Student: A tryptophan sits in a loop of this target, a lipocalin-like domain-containing protein from Pseudomonadota, at a site that mixes hydrophobic and acidic residues. The binder is a nanobody.

Target sequence: MSANLFTGTWRIVWMSAWDQDYVDMEVPGHVTFETARSGRFQFGLVQGQMDCRRQGRRVDFTWEGADEGDEMSGRGIAEIVDGELHGHLYIHLGDYSAFRAVRRSVATDKDGTGL

Starting nanobody: QVQLQESGGGLVQAGGSLRLSCAASGRTSGLNVYGWYRQAPGKEREFVATINSGGITDYADSVKGRFTISRDNAKNTVYLQMNSLKPEDTAVYYCAATERISRFIISPEESFYRYWGQGTQVTVSS

The predicted pose of the binder on its target:
């Protein structure tokens, strides 16, 4: 079976709540879908693990993780629109951000992190 | 890069007031928690006050009721209003800040803060 439409790493190129300088301050901001049910992301100092549910070109997820040492959790959704990932990230008792991401080329590299 | 610049220090008589400012510049997105610390000659640096983007504050016991921390998010600036100053308030005052996205997080711990200003001298004379 081939990978689903979401599988792989998507480079975050915009978030509505935070500037790209913040998003990329530690590593290039990204969302990685690992399996049909799992993935992970990082933007700025926020890292999360996702539990995913998919329907076609849309994925809903809950997530848990941390901002540095501060535990966080939330939910989100993402959809593939014209080859881009368009999503919404919610932090439990916290802020919201829309985001957009593009597929990361696996061939990029000497200066890239490989994420 | 994040840079913090303190201002407003100086010489003041006991019982007087000063207002310190800390302006943040550079990559300020997500820079949501600020603190003030101070260090008197021969002493360890100590916590004074902290504030986050949600307006949650905390103060050292030695300054409660006399000092007020506030912020202007549009200007990326934090203030410390210091009233009823005493000679023991004489110190170099440092602004500190860090990225956190939670509106519930503050801390008096120095290690919590990633960025520090150069400090501004406050001298309180009798």
């Amino acid at each position: 079976m081939s990978a689903n439409l979401f599988t792989g790493t998507w480079r975050i190129v915009w978030m509505s709540a935070w500037d790209q300088d913040y998003v990329d301050m530690e590593v290039p901001g990204h969302v990685t879908f690992e399996t049909a049910r799992s993935g992970r992301f990082q933007f700025g100092l926020v890292q999360g693990q996702m539990d995913c549910r998919r329907q076609g070109r849309r994925v809903d997820f809950t997530w848990e993780g941390a901002d540095e040492g501060d535990e966080m959790s939330g939910r989100g959704i993402a959809e593939i629109v014209d080859g881009e990932l368009h999503g919404h990230l919610y932090i439990h008792l916290g802020d919201y951000s829309a985001f957009r991401a593009v597929r990361r080329s696996v061939a990029t590299d000497k200066d890239g992190t490989g994420l | 890069q994040v840079q913090l610049q303190e201002s407003g220090g100086g010489l003041v008589q006991a019982g007087g007031s000063l207002r310190l400012s800390c302006a943040a510049s550079g990559r300020t997105s997500g820079l949501n928690v600020y603190g003030w610390y101070r260090q008197a000659p021969g002493k360890e640096r100590e916590f004074v006050a902290t504030i986050n983007s949600g307006g949650i504050t905390d103060y050292a016991d030695s300054v409660k009721g006399r000092f007020t921390i506030s912020r202007d998010n549009a200007k990326n600036t934090v203030y410390l209003q210091m009233n009823s100053l005493k000679p023991e308030d004489t110190a170099v005052y440092y602004c500190a800040a860090t990225e956190r996205i939670s509106r519930f997080i503050i801390s008096p711990e120095e290690s919590f803060y990633r960025y520090w200003g150069q400090g501004t001298q406050v001298t309180v004379s009798s």

How do they meet?

Tutor: Every structure and binding effect here is inferred by computation, not measured. Numbering is sequential along each chain, without an antibody scheme, which makes that tryptophan Trp18. The binder's CDR3 loop reaches it and most of the site, while CDR1 lies along the target stretch from Asp19 to Met25.

Student: With the start as our working design, would the Arg100Gln mutant bind better or worse?

Tutor: Far worse, by prediction. In CDR3, Arg100 rests against target Glu68 and forms a salt bridge with target Asp70. Glutamine is shorter and uncharged, so it probably cannot serve this acidic loop as well. The mutant has no reliable pose in which to check that.

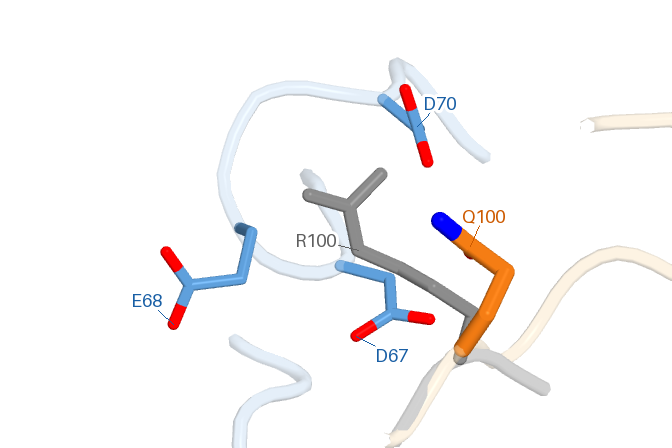
Arg100Gln laid onto the earlier pose, with the old side chain gray, the new one orange, and target Asp67, Glu68 and Asp70 blue. Here and below, any dashes link polar atoms that lie close in one sampled model; some don't hold up in repeat predictions, and the text doesn't count them.

Student: Does Glu99Thr improve binding, or is it a liability?

Tutor: Neither; it is predicted to be neutral and is not kept. Glu99 in CDR3 lies against target Tyr22 and Met25. Threonine keeps Tyr22, loses Met25 and hydrogen-bonds to Trp18. Gain and loss may cancel, though the binder's pose also changes.

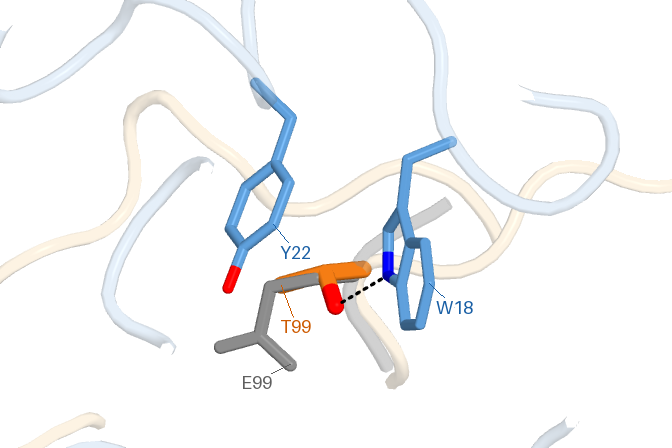
Glu99Thr near target Trp18 and Tyr22, with the old binder laid onto the new pose.

Student: Is Gly30Ala with Arg100Ser expected to enhance or reduce affinity?

Tutor: It is expected to reduce it greatly. Gly30 in CDR1 only grazes target Tyr22, and the mutant cannot be placed with confidence. Serine gives up the charge that pairs with target Asp70, a plausible cause, but alanine's added methyl could matter too.

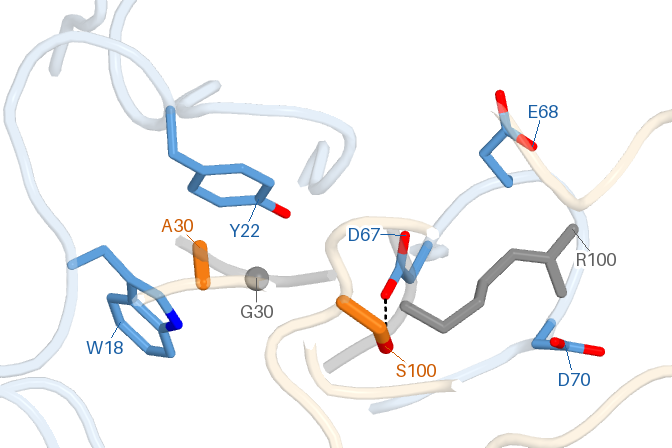
Arg100Ser and Gly30Ala with target Trp18, Tyr22, Asp67, Glu68 and Asp70.

Student: Would Ser29Tyr plus Ser102Arg bind better or worse than the working design?

Tutor: Much worse in the prediction, with no dependable pose. Ser29 in CDR1 hydrogen-bonds to the backbone of target Asp19, while Ser102 in CDR3 just brushes target Asp67. Both new side chains are much larger, so either might crowd the interface.

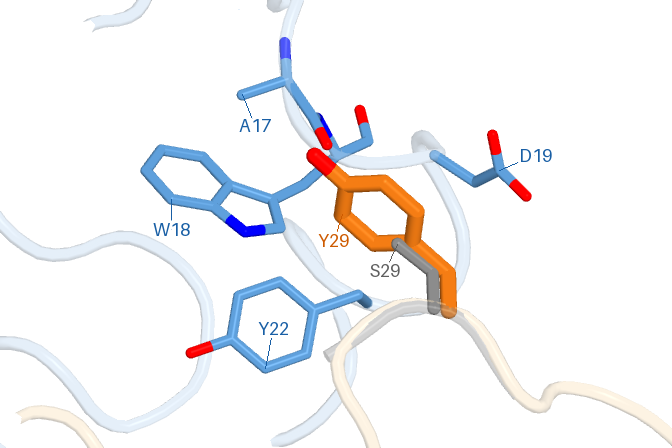
Ser29Tyr laid onto the earlier pose, beside target Ala17, Trp18, Asp19 and Tyr22.

Student: Is Tyr115Leu an improvement or a liability?

Tutor: A severe predicted liability. Tyr115 in CDR3 makes only glancing contact with target Met25, which does not explain why leucine leaves the pose unresolved. The ring may help support the binder's own loop.

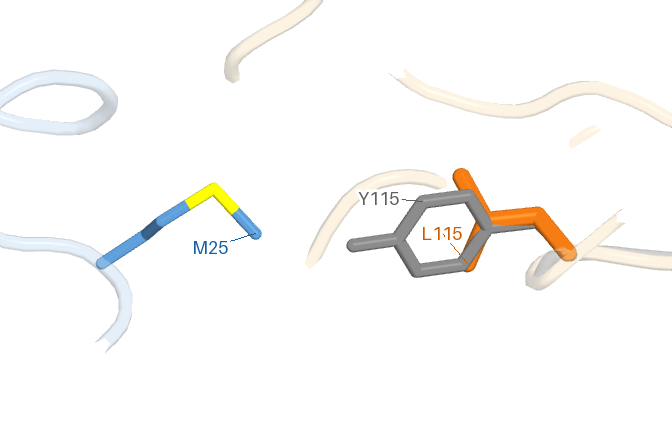
Tyr115Leu laid onto the earlier pose, beside target Met25.

Student: Should we expect Ile101Lys to raise or lower affinity?

Tutor: Expect it to lower affinity sharply. Ile101 in CDR3 nestles among target Trp18, Tyr22, Phe43, Val46, Met72 and Ile91, and makes a backbone hydrogen bond to Asp67. Lysine yields no convincing pose, presumably because burying a charge in this hydrophobic pocket is costly.

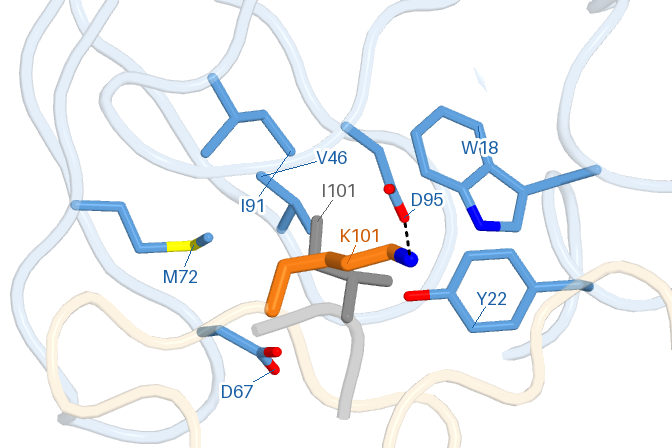
Ile101Lys among target Trp18, Tyr22, Val46, Asp67, Met72, Ile91 and Asp95.

Student: Would a mutant with Arg27Ile and Arg114Tyr bind better or worse?

Tutor: Worse, as modelled. Arg27 in CDR1 leans on target Asp21 and Met25, and Arg114 in CDR3 forms a salt bridge with target Glu68. The new contacts are uncertain. Removing positive charge beside an acidic surface probably hurts, but neither replacement can be singled out.

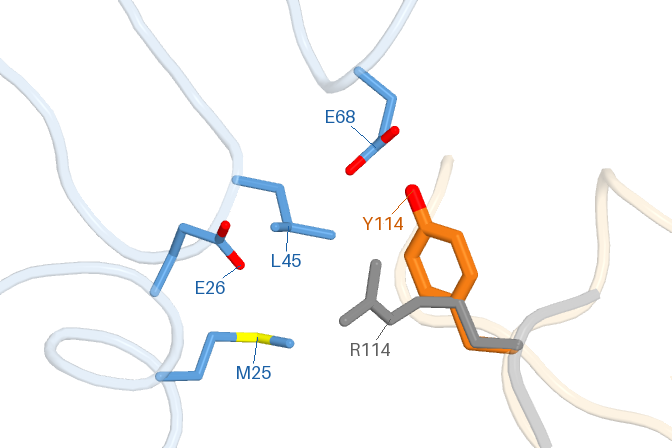
Arg114Tyr laid onto the earlier pose, near target Met25, Glu26, Leu45 and Glu68.

Student: Does Ile101Leu help binding or harm it?

Tutor: It is predicted to help greatly, and this mutant becomes the working design. Leucine keeps the backbone hydrogen bond to target Asp67 and the packing against Trp18, Tyr22, Phe43, Val46 and Ile91, while losing Met72. No new contact explains the gain. Leucine branches farther from the backbone than isoleucine, which may let it fit the pocket more comfortably.

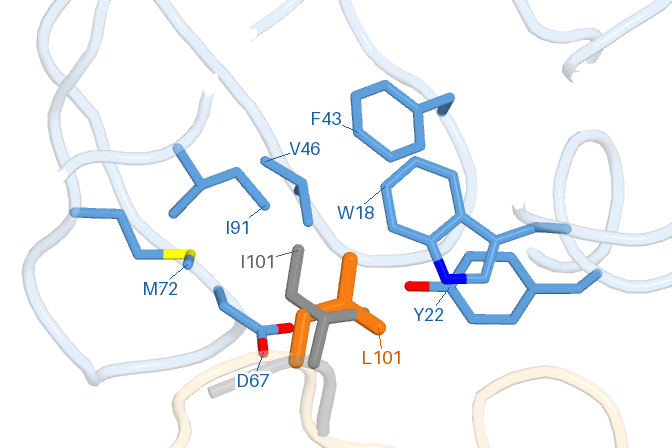
Ile101Leu among target Trp18, Tyr22, Phe43, Val46, Asp67, Met72 and Ile91.

Student: Is Arg103Phe with Tyr115Ile expected to enhance or reduce affinity?

Tutor: A large reduction is expected. In the working design, Arg103 of CDR3 lies against target Gly94 and forms a salt bridge with Asp95. Phenylalanine cannot make that bridge, and isoleucine removes the binder's ring near target Met25. No trustworthy pose emerges, and this pair alone cannot apportion the loss.

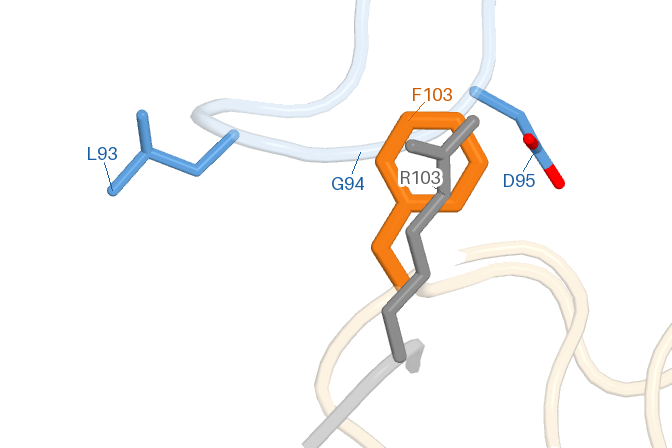
Arg103Phe beside target Leu93, Gly94 and Asp95.

Student: Would Leu101Asn bind better or worse?

Tutor: The prediction is far worse, with no settled pose. Asparagine is close to leucine in size, but its amide needs hydrogen-bond partners that target side chains such as Phe43, Val46 and Ile91 cannot offer. Together with lysine, it suggests that this pocket needs a nonpolar occupant.

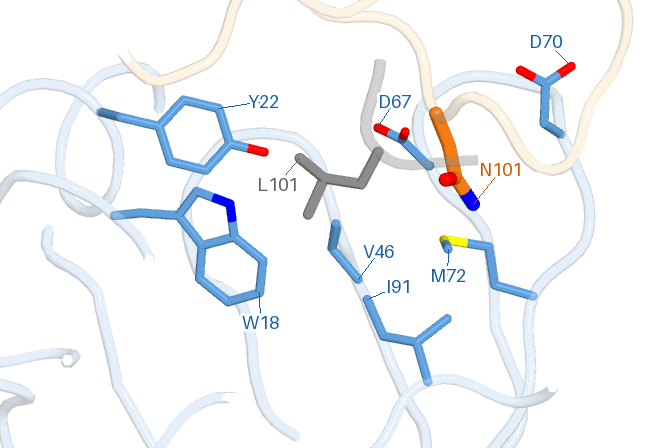
Leu101Asn laid onto the earlier pose, among target Trp18, Tyr22, Val46, Asp67, Asp70, Met72 and Ile91.

Student: Does Tyr115Ile alone improve binding, or is it a liability?

Tutor: It is a major computed liability, even with the binder's Arg103 intact. As with leucine here, the binder has no clear placement, and the faint contact with target Met25 hardly accounts for it. An aliphatic side chain apparently cannot stand in for this tyrosine.

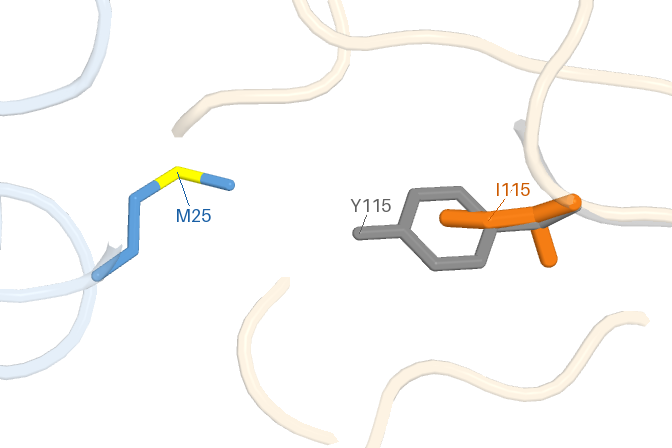
Tyr115Ile laid onto the earlier pose, next to target Met25.

Student: Is Asn32Gly expected to strengthen or weaken binding?

Tutor: It is expected to do neither, so asparagine stays. This CDR1 position has no persistent target contact with either residue, which may explain its tolerance. Elsewhere, the binder's Arg27 picks up target Tyr22 without evident benefit.

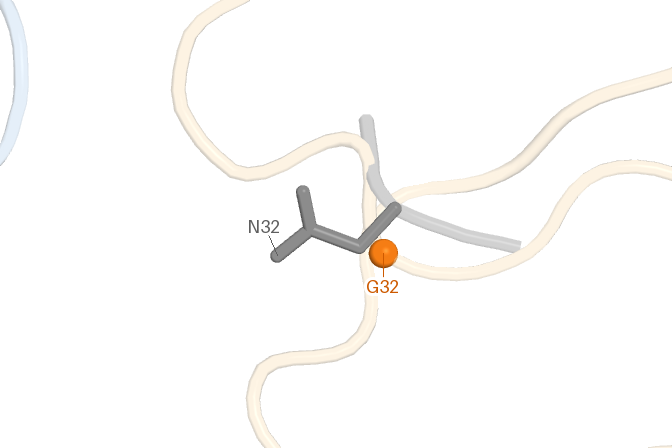
Asn32Gly, with no target residue close enough to be drawn.

Student: Would Ser29Ala bind better or worse than the working design?

Tutor: Far worse, according to the prediction, and the pose becomes doubtful. Alanine removes only the hydroxyl, the likely source of the hydrogen bond to the backbone of target Asp19. Crowding cannot explain this loss, and the earlier tyrosine would also struggle to put a hydroxyl in the same place.

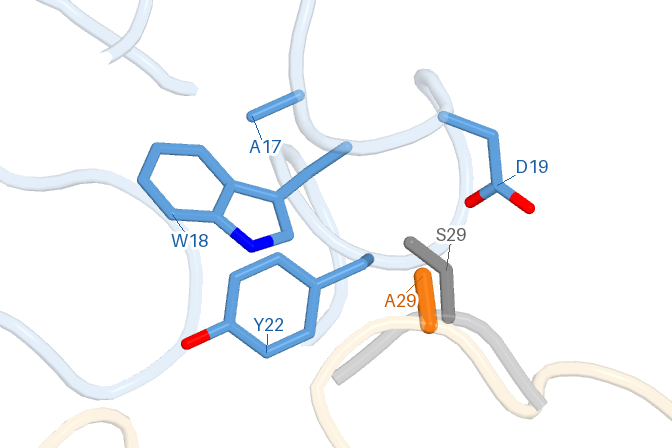
Ser29Ala beside target Ala17, Trp18, Asp19 and Tyr22.

Student: Is Arg103Ile a benefit or a liability?

Tutor: A large liability in the model. The salt bridge to target Asp95 disappears, and isoleucine only skims Leu93, Gly94 and Asp95. The binder's Ile105 also loses its contact with target Asp70. Arginine's reach and charge seem to help seat this part of CDR3.

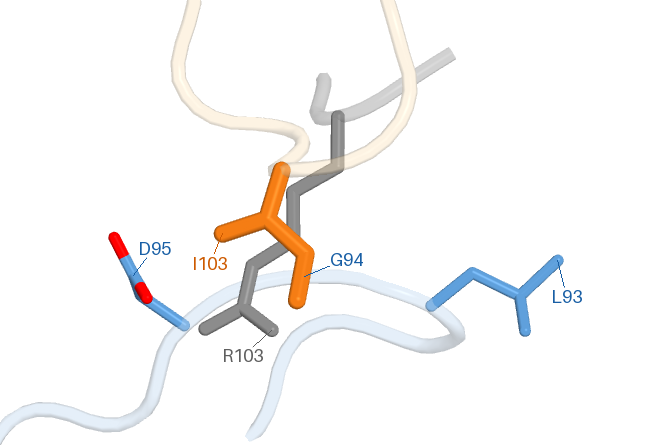
Arg103Ile beside target Leu93, Gly94 and Asp95.

Student: Should Glu99His with Ile105Tyr enhance or reduce affinity?

Tutor: It is expected to reduce it. Histidine keeps target Tyr22 but loses Met25, and the binder's Tyr105 finds no lasting partner where isoleucine meets target Asp70. Thinner packing may be responsible, but the pose shifts too, and the two CDR3 replacements cannot be separated.

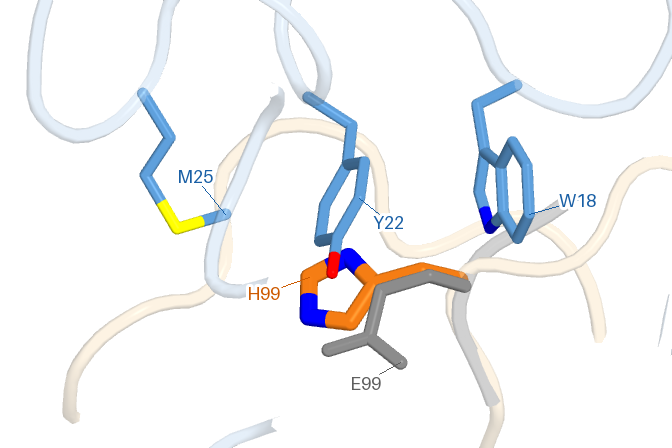
Glu99His near target Trp18, Tyr22 and Met25, with the old binder laid onto the new pose.

Student: Would Glu99Tyr with Glu109Asp bind better or worse?

Tutor: Better, by prediction, and both enter the working design. Tyr99 retains target Tyr22 and Met25 and also reaches Leu45, while the binder's Arg27 gains target Tyr22. Position 109 in CDR3 has no stable target contact before or after. An aromatic ring plausibly suits this hydrophobic patch better than a carboxylate, though neither replacement is tested alone.

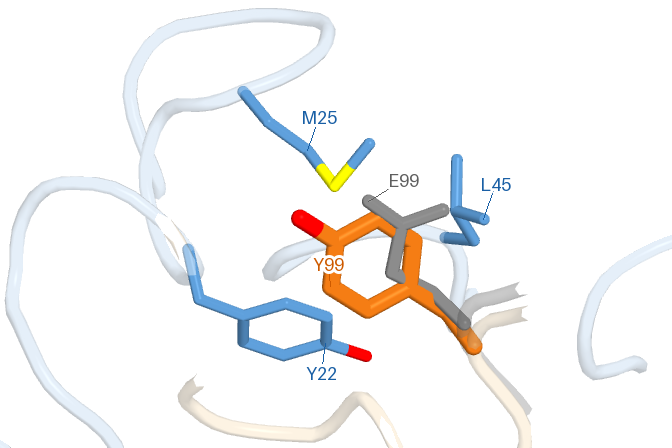
Glu99Tyr with target Tyr22, Met25 and Leu45.

Student: Is Tyr99Trp with Arg100Ser expected to raise or lower affinity?

Tutor: A steep fall is expected, so neither is kept. The mutant has no credible pose. Tryptophan may be too bulky where tyrosine meets target Tyr22, Met25 and Leu45, but serine also forfeits the salt bridge to target Asp70. Every mutant lacking Arg100 fares badly, so tryptophan's own effect is unknown.

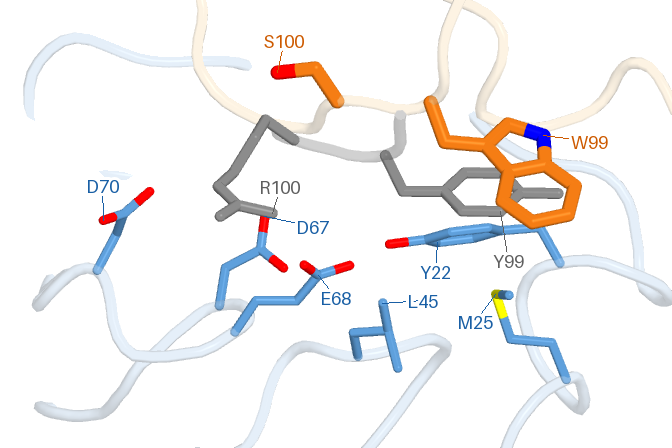
Tyr99Trp and Arg100Ser with target Tyr22, Met25, Leu45, Asp67, Glu68 and Asp70.

Student: Which design comes out best overall?

Tutor: The one carrying Glu99Tyr, Ile101Leu and Glu109Asp. It is predicted to bind far better than the start, with moderate confidence in its modelled interface.

Final nanobody: QVQLQESGGGLVQAGGSLRLSCAASGRTSGLNVYGWYRQAPGKEREFVATINSGGITDYADSVKGRFTISRDNAKNTVYLQMNSLKPEDTAVYYCAATYRLSRFIISPDESFYRYWGQGTQVTVSS

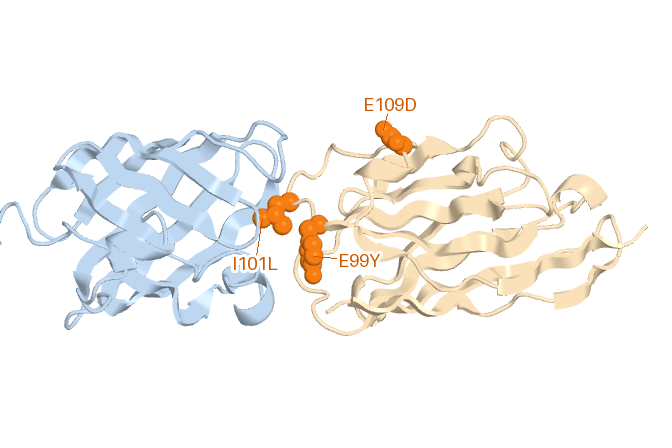
The whole final complex, with the target pale blue, the binder pale orange, and side chains that differ from the start as orange spheres.

Student: So what does this target want from a binder?

Tutor: The predictions favor a hydrophobic center flanked by positive charge. Leucine is the best residue tried at binder position 101, in the pocket around target Trp18. Tyr99 extends the packing to target Leu45, though its benefit is seen only alongside Asp109. The binder's Phe104 covers target Leu93 but is untested.

Around that center, they favor Arg100 facing target Asp70, and Arg103 beside target Gly94 and Asp95. In the final model, Arg103 hydrogen-bonds to the Gly94 backbone in place of its salt bridge, so its value may go beyond charge. Arg27 near target Asp21 and Arg114 at target Glu68 are supported only as a pair. The predictions also favor keeping the binder's small hydroxyl at Ser29 and its tyrosine at 115, despite that ring's slight contact. They argue against a polar or charged residue at 101, an aliphatic one at 115, and trading the interface arginines for neutral side chains.